# Side-chain substitutions in a nanobody against XisI

The starting design is a 113-residue nanobody modelled against a mostly helical face of the bacterial XisI protein. All structures and binding effects described here come from computational prediction, not from experiment.

Target sequence: MDKLEKYRQILVSIVRKHAQYKPSHGKIECLCVCDQESDNYLLMDTGWDKTGRVHAVVFHLRIIDGKICIEWDGTERGITTELLELGVEKDDIILGFIRPEYRQFTDFSVA

Starting nanobody: QVQLQESGGGLVQPGGSLRLSCAASGTIASNNIVGWYRQAPGKERELVASILSADFLLYAESVEGRFTISRDNVKNTLYLQMNSLKPEDTAMYYCRDLNSDSWGQGTQVTVSS

Computed backbone of the complex, before any changes:
């Protein structure tokens, strides 16, 4: 199986999994935004609660040059753990929320 | 949450076959990410096979073509058919439901001549 297609399906499955487990306080929807043409995979919360308008990206994942870039990760457990458990190689993960010059101090890819 | 119980492990000769079963105590939704993992002594736990969706099965390269993952949503059971077993397949095998973050207790598979 093509490694790129494998990674795409892993990201789709992660977004869908997280969308299923939203707490139901207020009128909040979890929206899966998976665009395989641009390789952008997001989970968004949108709706209303007691404090007003809710509209936020929960996490944002991309595929860039065959590697998975975590642009934002608002999950408690961490998306990197889920990626590793599904067989994504450490060298194929970029922590996009860390400044590029600091990525060399992680166990993951710099680019 | 969901409790998982593996069965079907045992001692088998190289080239033999085994079928592992994983029974769940609660309902596992048909779109949950489920899978089999294994851990040999002195090694880290590794993915063997996973069902990412109804249309997408994921296999470790070392088992592709030899192992088949499947599920029976009526029986609420996950299976791993293991064919052409090799000594390198010797490990404790665990069932996992990623959506509930649940692990089974494991079943030992030993491939020895």
């Amino acid at each position: 199986m093509d490694k790129l297609e494998k990674y795409r399906q892993i990201l789709v499955s992660i977004v869908r999994k997280h969308a299923q487990y939203k707490p139901s306080h207020g009128k909040i929807e979890c929206l899966c935004v998976c665009d395989q043409e641009s390789d952008n995979y997001l989970l968004m919360d949108t709706g209303w609660d007691k404090t007003g308008r809710v509209h936020a990206v929960v996490f944002h994942l991309r595929i860039i040059d065959g590697k998975i870039c975590i642009e934002w990760d608002g999950t408690e457990r961490g998306i990197t753990t889920e990626l590793l458990e599904l067989g994504v190689e450490k060298d194929d993960i970029i922590l996009g929320f860390i400044r590029p010059e600091y990525r060399q101090f992680t166990d993951f890819s710099v680019a | 949450q969901v409790q998982l119980q593996e069965s079907g492990g045992g001692l088998v000769q190289p080239g033999g076959s085994l079928r592992l079963s994983c029974a769940a105590s609660g309902t596992i939704a048909s779109n949950n990410i489920v899978g089999w993992y294994r851990q040999a002594p002195g090694k880290e736990r590794e993915l063997v096979a996973s069902i990412l969706s109804a249309d997408f099965l994921l296999y470790a390269e070392s088992v592709e073509g030899r192992f088949t993952i499947s599920r029976d949503n009526v029986k609420n059971t996950l299976y791993l058919q293991m064919n052409s077993l090799k000594p390198e397949d010797t490990a404790m095998y665990y069932c996992r439901d990623l959506n509930s973050d649940s692990w089974g207790q494991g079943t030992q598979v030993t491939v020895s001549s």

Residues are numbered sequentially along each chain, not by an antibody scheme. The binder's CDR2 lays L52, F56 and L58 across the target's M1, K6, Q9, I10, S13 and L86. In CDR1, I33 rests on target S13 and K17, and N31 hydrogen-bonds to target Q20. Framework residues Y37 and L47 meet target E85 and L86, respectively. From CDR3, R96 pairs with target E85, L98 touches target L86, and N99 reaches target K17, Q20 and Y21.

Each variant is made from, and compared with, the best design so far, called the reference.

## D101Y

Binder D101, in CDR3, only grazes target R77. With tyrosine in its place, predicted affinity rises, and the variant becomes the reference. Y101 packs against R77, while binder L98 gains a backbone hydrogen bond to target K17 and binder N99 loses its bond to target Q20. A larger, uncharged side chain seems to suit this site better than aspartate, despite the nearby positive charge.

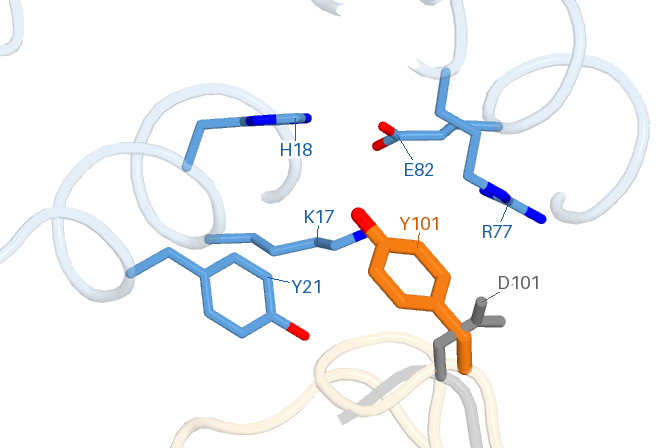
D101Y near target K17, Y21, R77 and E82, with the old side chain gray, the new one orange and target residues blue. Here and below, any dashes link polar atoms that lie close in one sampled model; the discussion ignores those that don't recur across predictions.

## L98E

Besides its backbone bond to target K17, binder L98 makes a nonpolar contact with target L86. Glutamate here is predicted to be severely damaging, and no reliable binding pose emerges. The likely cost is a negative charge pressed against a hydrophobic side chain, close to the target's acidic E85.

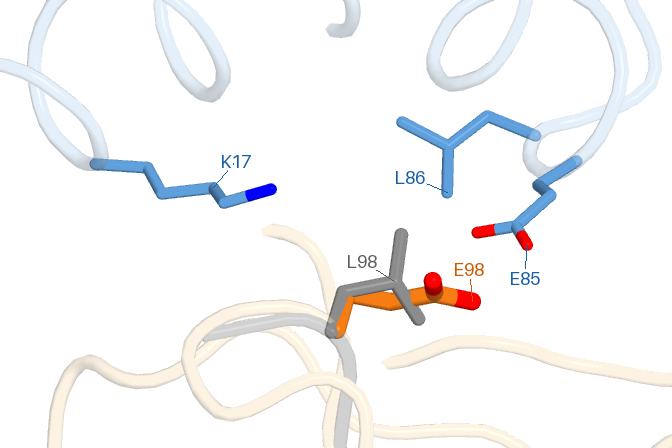
L98E overlaid on the reference pose, with target K17, E85 and L86.

## N31Y

In the reference, N31 of CDR1 has only a faint contact with target Q20. Changing it to tyrosine reduces predicted binding. The ring does settle against Q20, but the backbone bond between binder L98 and target K17 disappears. Extra packing at this edge apparently fails to repay the cost of accommodating the ring.

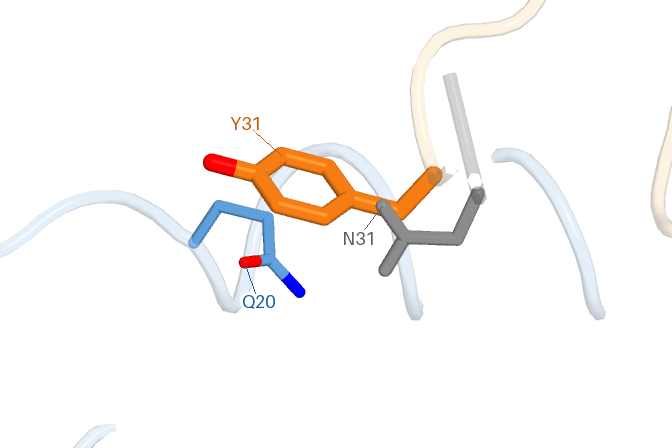
N31Y beside target Q20.

## R96E

Binder R96 forms a salt bridge with target E85 but also lies near the like charge of target R77. When glutamate reverses its charge, predicted affinity falls steeply, and the nanobody cannot be placed with confidence. The pairing with E85 probably matters more than any repulsion from R77, and the substitution would set two carboxylates against each other.

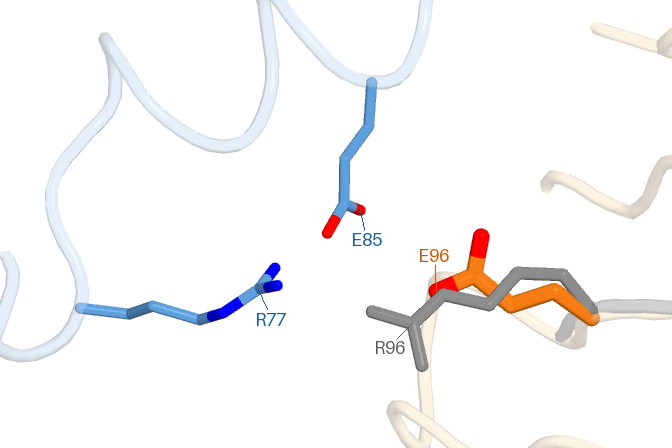
R96E with target R77 and E85.

## L98S

Serine puts a small polar group where binder L98 meets target L86 and bonds through its backbone to target K17. The substitution is predicted to impair binding. S98 lies against K17 but keeps neither original interaction. Elsewhere, binder N31 reaches target R16, binder N32 hydrogen-bonds to target Y21, and binder N99 leaves K17. The new contacts seem a poor exchange for nonpolar cover on L86.

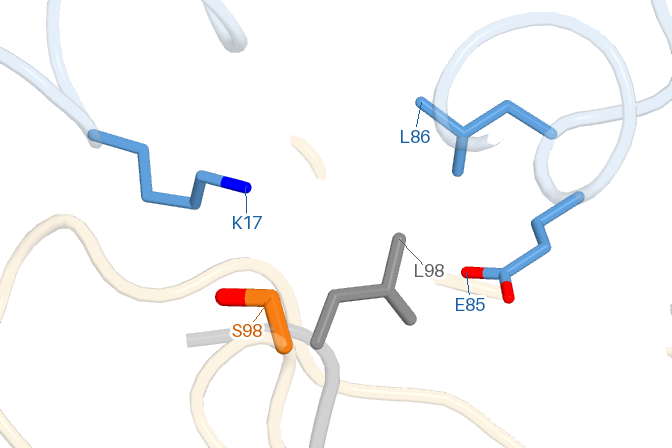
L98S with target K17, E85 and L86.

## N99Y

N99 of CDR3 sits against target K17 and Y21, with a backbone hydrogen bond to the latter. Predicted affinity falls when it becomes tyrosine. Y99 keeps the packing and adds contact and a hydrogen bond with target E82, but loses the bond to Y21.

New hydrogen bonds link binder N32 to target K17, and the backbones of binder Y59 and L98 to target K6 and R77. Meanwhile, K17 loses its packing with binder I33 and its bond to L98. The rearrangement may displace more useful interactions than it creates.

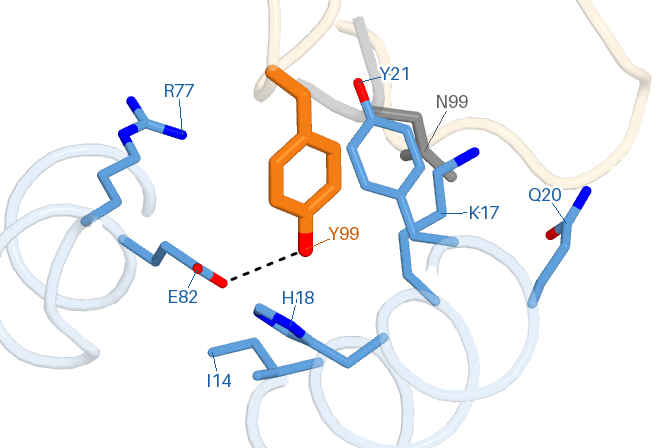
N99Y among target K17, Q20, Y21, R77 and E82.

## S100W

Binder S100 has no consistent contact with the target. Tryptophan leaves predicted binding essentially unchanged and is not carried forward. W100 finds no stable partner either, and target K17 loses its bond to binder L98 and its packing with binder N99. The large ring probably remains in solvent.

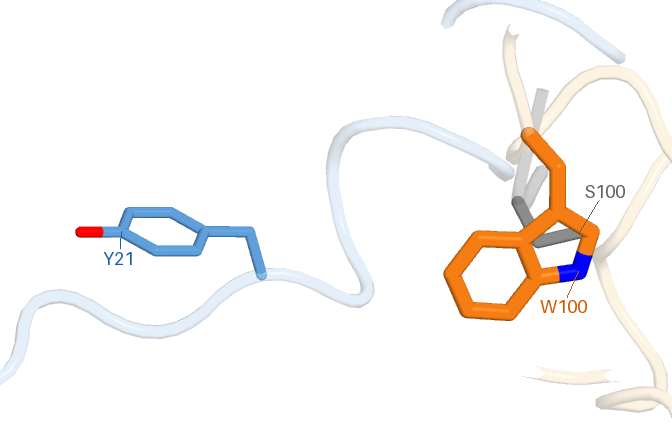
S100W with target Y21.

## F56S

F56 of CDR2 covers target M1 and Q9. Trimming it to serine is predicted to be tolerated, with no clear gain, so the reference keeps phenylalanine. S56 merely brushes Q9, and binder L98 loses its backbone bond to target K17. The ring's packing therefore appears dispensable in this design.

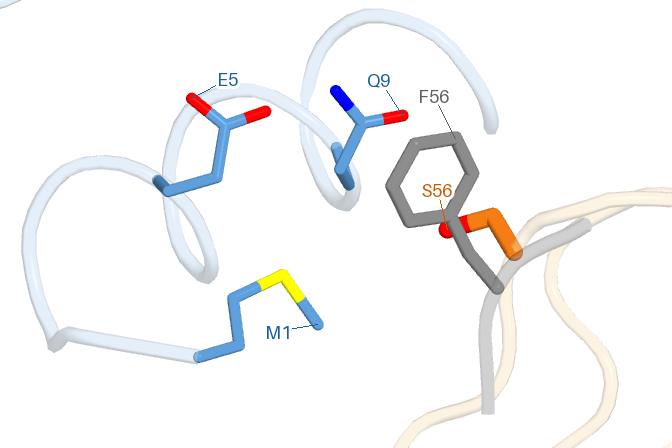
F56S with target M1, E5 and Q9.

## S50P

Binder S50, at the start of CDR2, makes marginal contact with target L86. Proline greatly reduces predicted binding and leaves the pose uncertain. So light a contact hardly explains the result. Proline restricts the backbone and lacks an amide hydrogen, so it may distort the strand supporting CDR2.

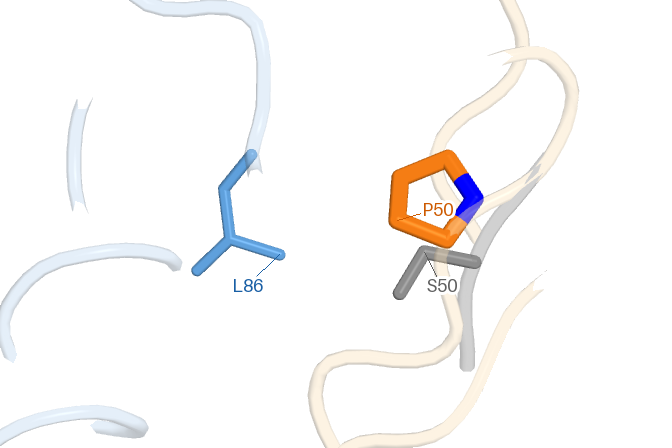
S50P overlaid on the reference pose, with target L86.

## Y101I

This variant replaces binder Y101, which leans on target R77, with isoleucine. Predicted binding is about unchanged, and tyrosine stays. I101 scarcely reaches R77. Binder N31 and I33 gain packing with target R16 and I14, respectively, while binder L98 loses its bond to target K17. The earlier benefit of D101Y may thus owe more to removing aspartate than to the aromatic contact.

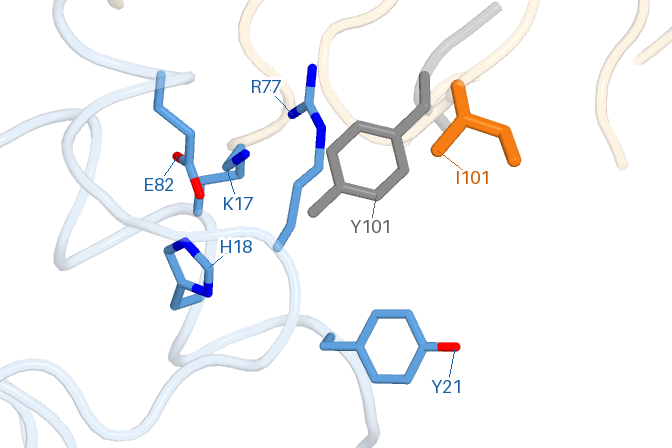
Y101I near target K17, Y21, R77 and E82.

## L58N

L58 of CDR2 lies against target K6 and I10. Asparagine, similar in size but polar, is predicted to be highly damaging, and the complex has no dependable pose. Isoleucine and the hydrocarbon stem of lysine offer a greasy surface, where an amide would presumably shed water without finding replacement hydrogen bonds.

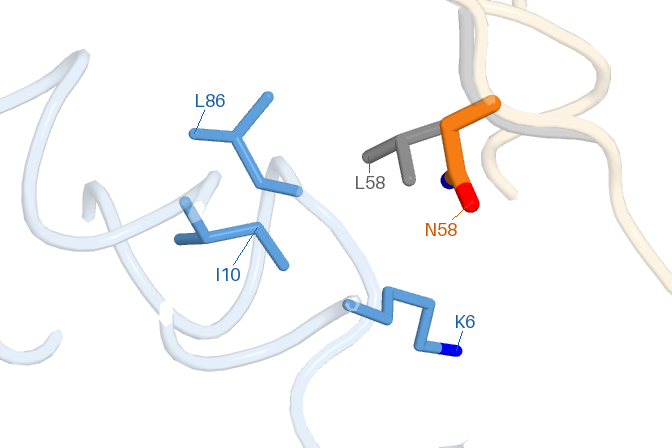
L58N overlaid on the reference pose, with target K6, I10 and L86.

## L98I

Binder L98, which contacts target L86 and K17, is exchanged for its isomer isoleucine. Predicted affinity falls sharply, with no well-defined pose. Hydrophobicity alone is evidently insufficient. Isoleucine branches next to the backbone, which may crowd the loop or misdirect the side chain.

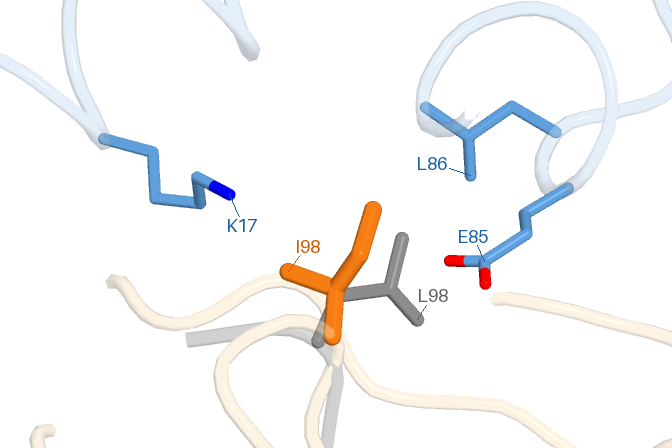
L98I with target K17, E85 and L86.

## L98M

Methionine offers a longer, unbranched chain where binder L98 touches target L86 and bonds to target K17. This substitution is predicted to be advantageous, making D101Y/L98M the reference. M98 lacks the backbone bond but retains L86 and also packs against target K17, E82 and E85. Taken with glutamate, serine and isoleucine, it suggests a site that needs a nonpolar chain, slender near the backbone and flexible enough to lie along the stems of charged neighbours.

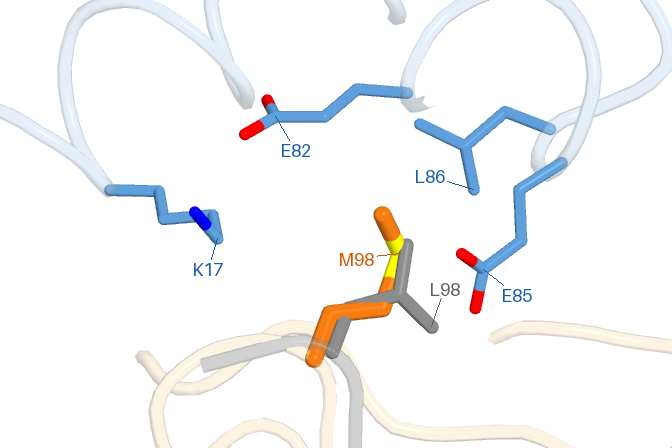
L98M with target K17, E82, E85 and L86.

## F56H

Binder F56, still resting on target M1 and Q9, becomes histidine. Predicted binding is strongly reduced, and no trustworthy pose is found. Lost phenylalanine packing cannot readily explain this, since serine is tolerated, albeit before L98M. Histidine's polar ring may be a particular mismatch, but the contacts leave the cause open.

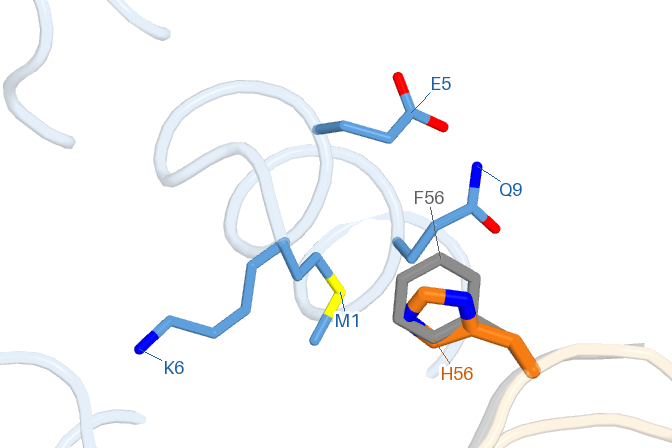
F56H overlaid on the reference pose, with target M1, E5, K6 and Q9.

## L52F

L52 of CDR2 nestles among target Q9, I10, S13 and L86. Enlarging it to phenylalanine is predicted to impair binding severely. The nanobody's placement becomes uncertain, plausibly because a rigid ring cannot fit a space that closely surrounds leucine.

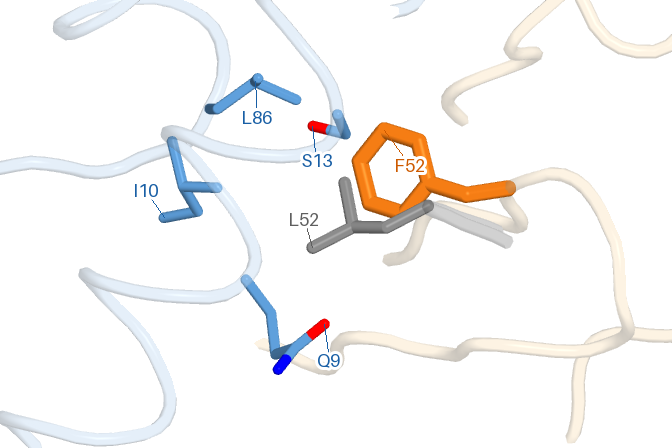
L52F overlaid on the reference pose, with target Q9, I10, S13 and L86.

## N31D

Aspartate preserves the shape of binder N31, which skims target Q20, and adds a negative charge. Predicted binding is improved, and the reference becomes N31D/L98M/D101Y. D31 still hardly touches Q20, although binder Y101 gains packing with target K17. The local contacts do not explain the gain. Longer-range attraction to target R16 is one possibility, and neutral tyrosine would not supply it.

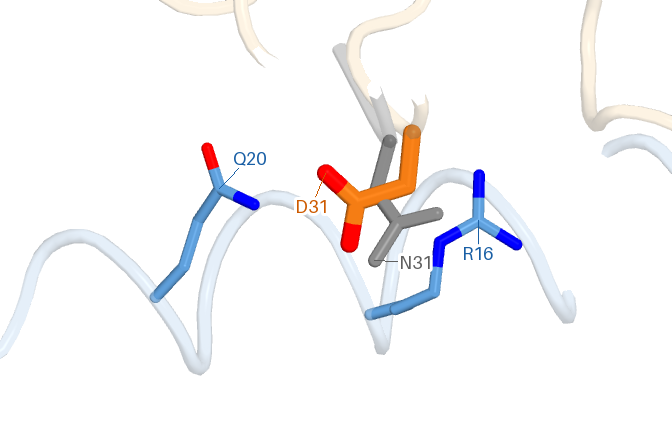
N31D with target R16 and Q20.

## I33Y

I33 of CDR1 fits against target S13 and K17, a helical turn apart. With tyrosine, predicted affinity falls far below that of the reference, and no convincing pose remains. The long aromatic side chain probably needs more room than the helix allows.

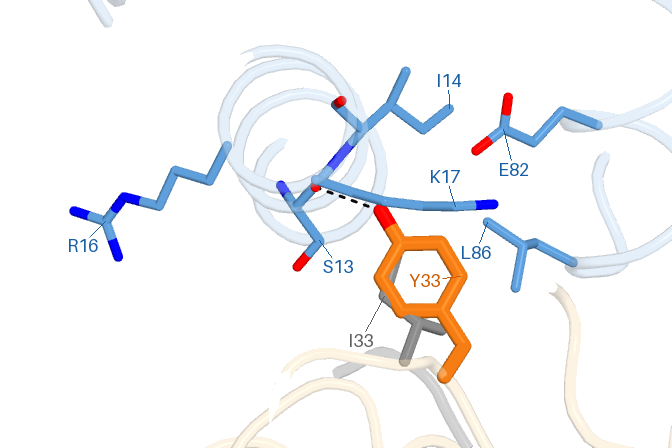
I33Y among target S13, I14, R16, K17, E82 and L86.

## I33V

Valine shortens binder I33 by one carbon at its contact with target S13 and K17. The change is predicted to be very damaging. V33 loses K17 and only grazes target S13 and L86. Binder M98 gains a backbone bond to K17 but stops packing against target K17, E82 and E85, and binder R96 comes close to the positive target R77. With both larger and smaller replacements disfavored, isoleucine appears to provide a close fit that also helps position CDR3.

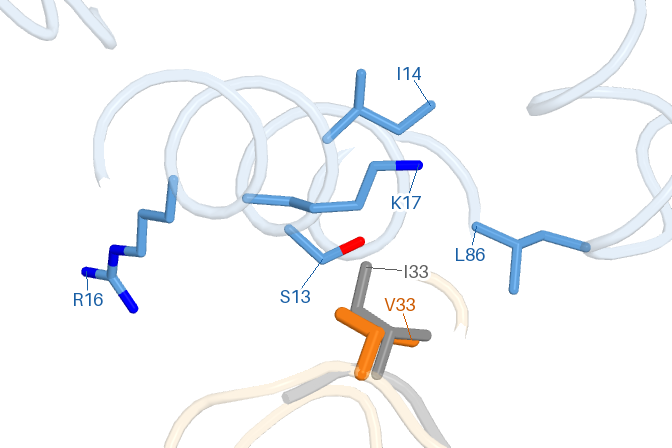
I33V among target S13, I14, R16, K17 and L86.

## S53Y

S53 of CDR2 has no lasting contact with the target. On substitution with tyrosine, predicted affinity rises, and the variant becomes the reference. Y53 packs against target V12, S13 and R16, and its backbone hydrogen-bonds to S13. Binder L52 gives up target L86, while target K17 loses packing with binder M98 and a hydrogen bond with binder Y101. Covering more of the helix seems to outweigh these losses.

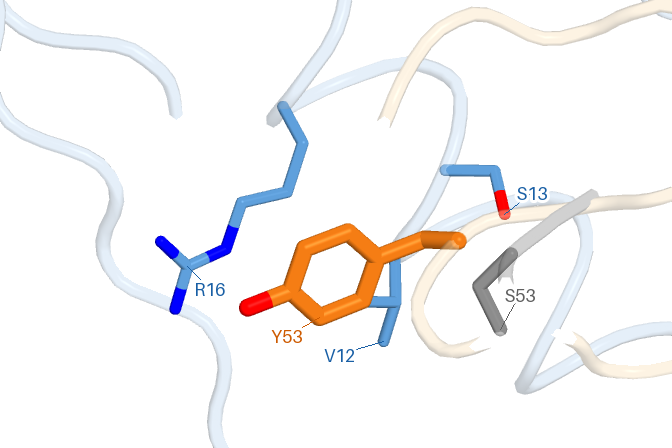
S53Y with target V12, S13 and R16.

## The resulting design

The best design overall is N31D/S53Y/L98M/D101Y. Its predicted binding is greatly improved over the start, and its interface is modelled with confidence.

Final nanobody: QVQLQESGGGLVQPGGSLRLSCAASGTIASDNIVGWYRQAPGKERELVASILYADFLLYAESVEGRFTISRDNVKNTLYLQMNSLKPEDTAMYYCRDMNSYSWGQGTQVTVSS

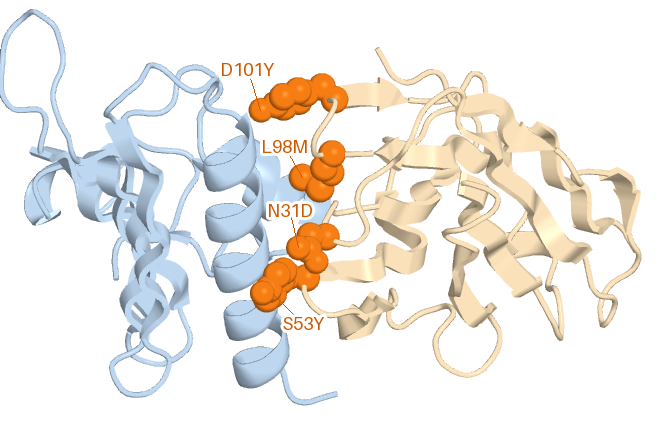
The whole final complex, with the target pale blue, the binder pale orange and the substituted side chains as orange spheres.

## What XisI wants from a binder

The predictions favor closely fitted nonpolar side chains against the target's K6 to K17 stretch and L86: isoleucine at binder position 33, leucines at 52 and 58, and methionine at 98. They also favor arginine at 96, paired with target E85. Framework Y37 and L47 contact the target in both the starting and final designs, though no variant tests them.

Around this core, the preferred additions are tyrosine at 53 to cover target V12, S13 and R16, a small acidic residue at 31, and an uncharged residue at 101, where tyrosine and isoleucine perform similarly. Bulk at 100 brings no predicted benefit, and position 56 tolerates serine but not histidine in the backgrounds tried.

The predictions argue against polar replacements at 58 or 98, branching near the backbone at 98, resizing 33, enlarging 52, reversing the charge at 96, proline at 50, and tyrosine at 31 or 99. Added contacts appear most useful when the core's fit is largely preserved.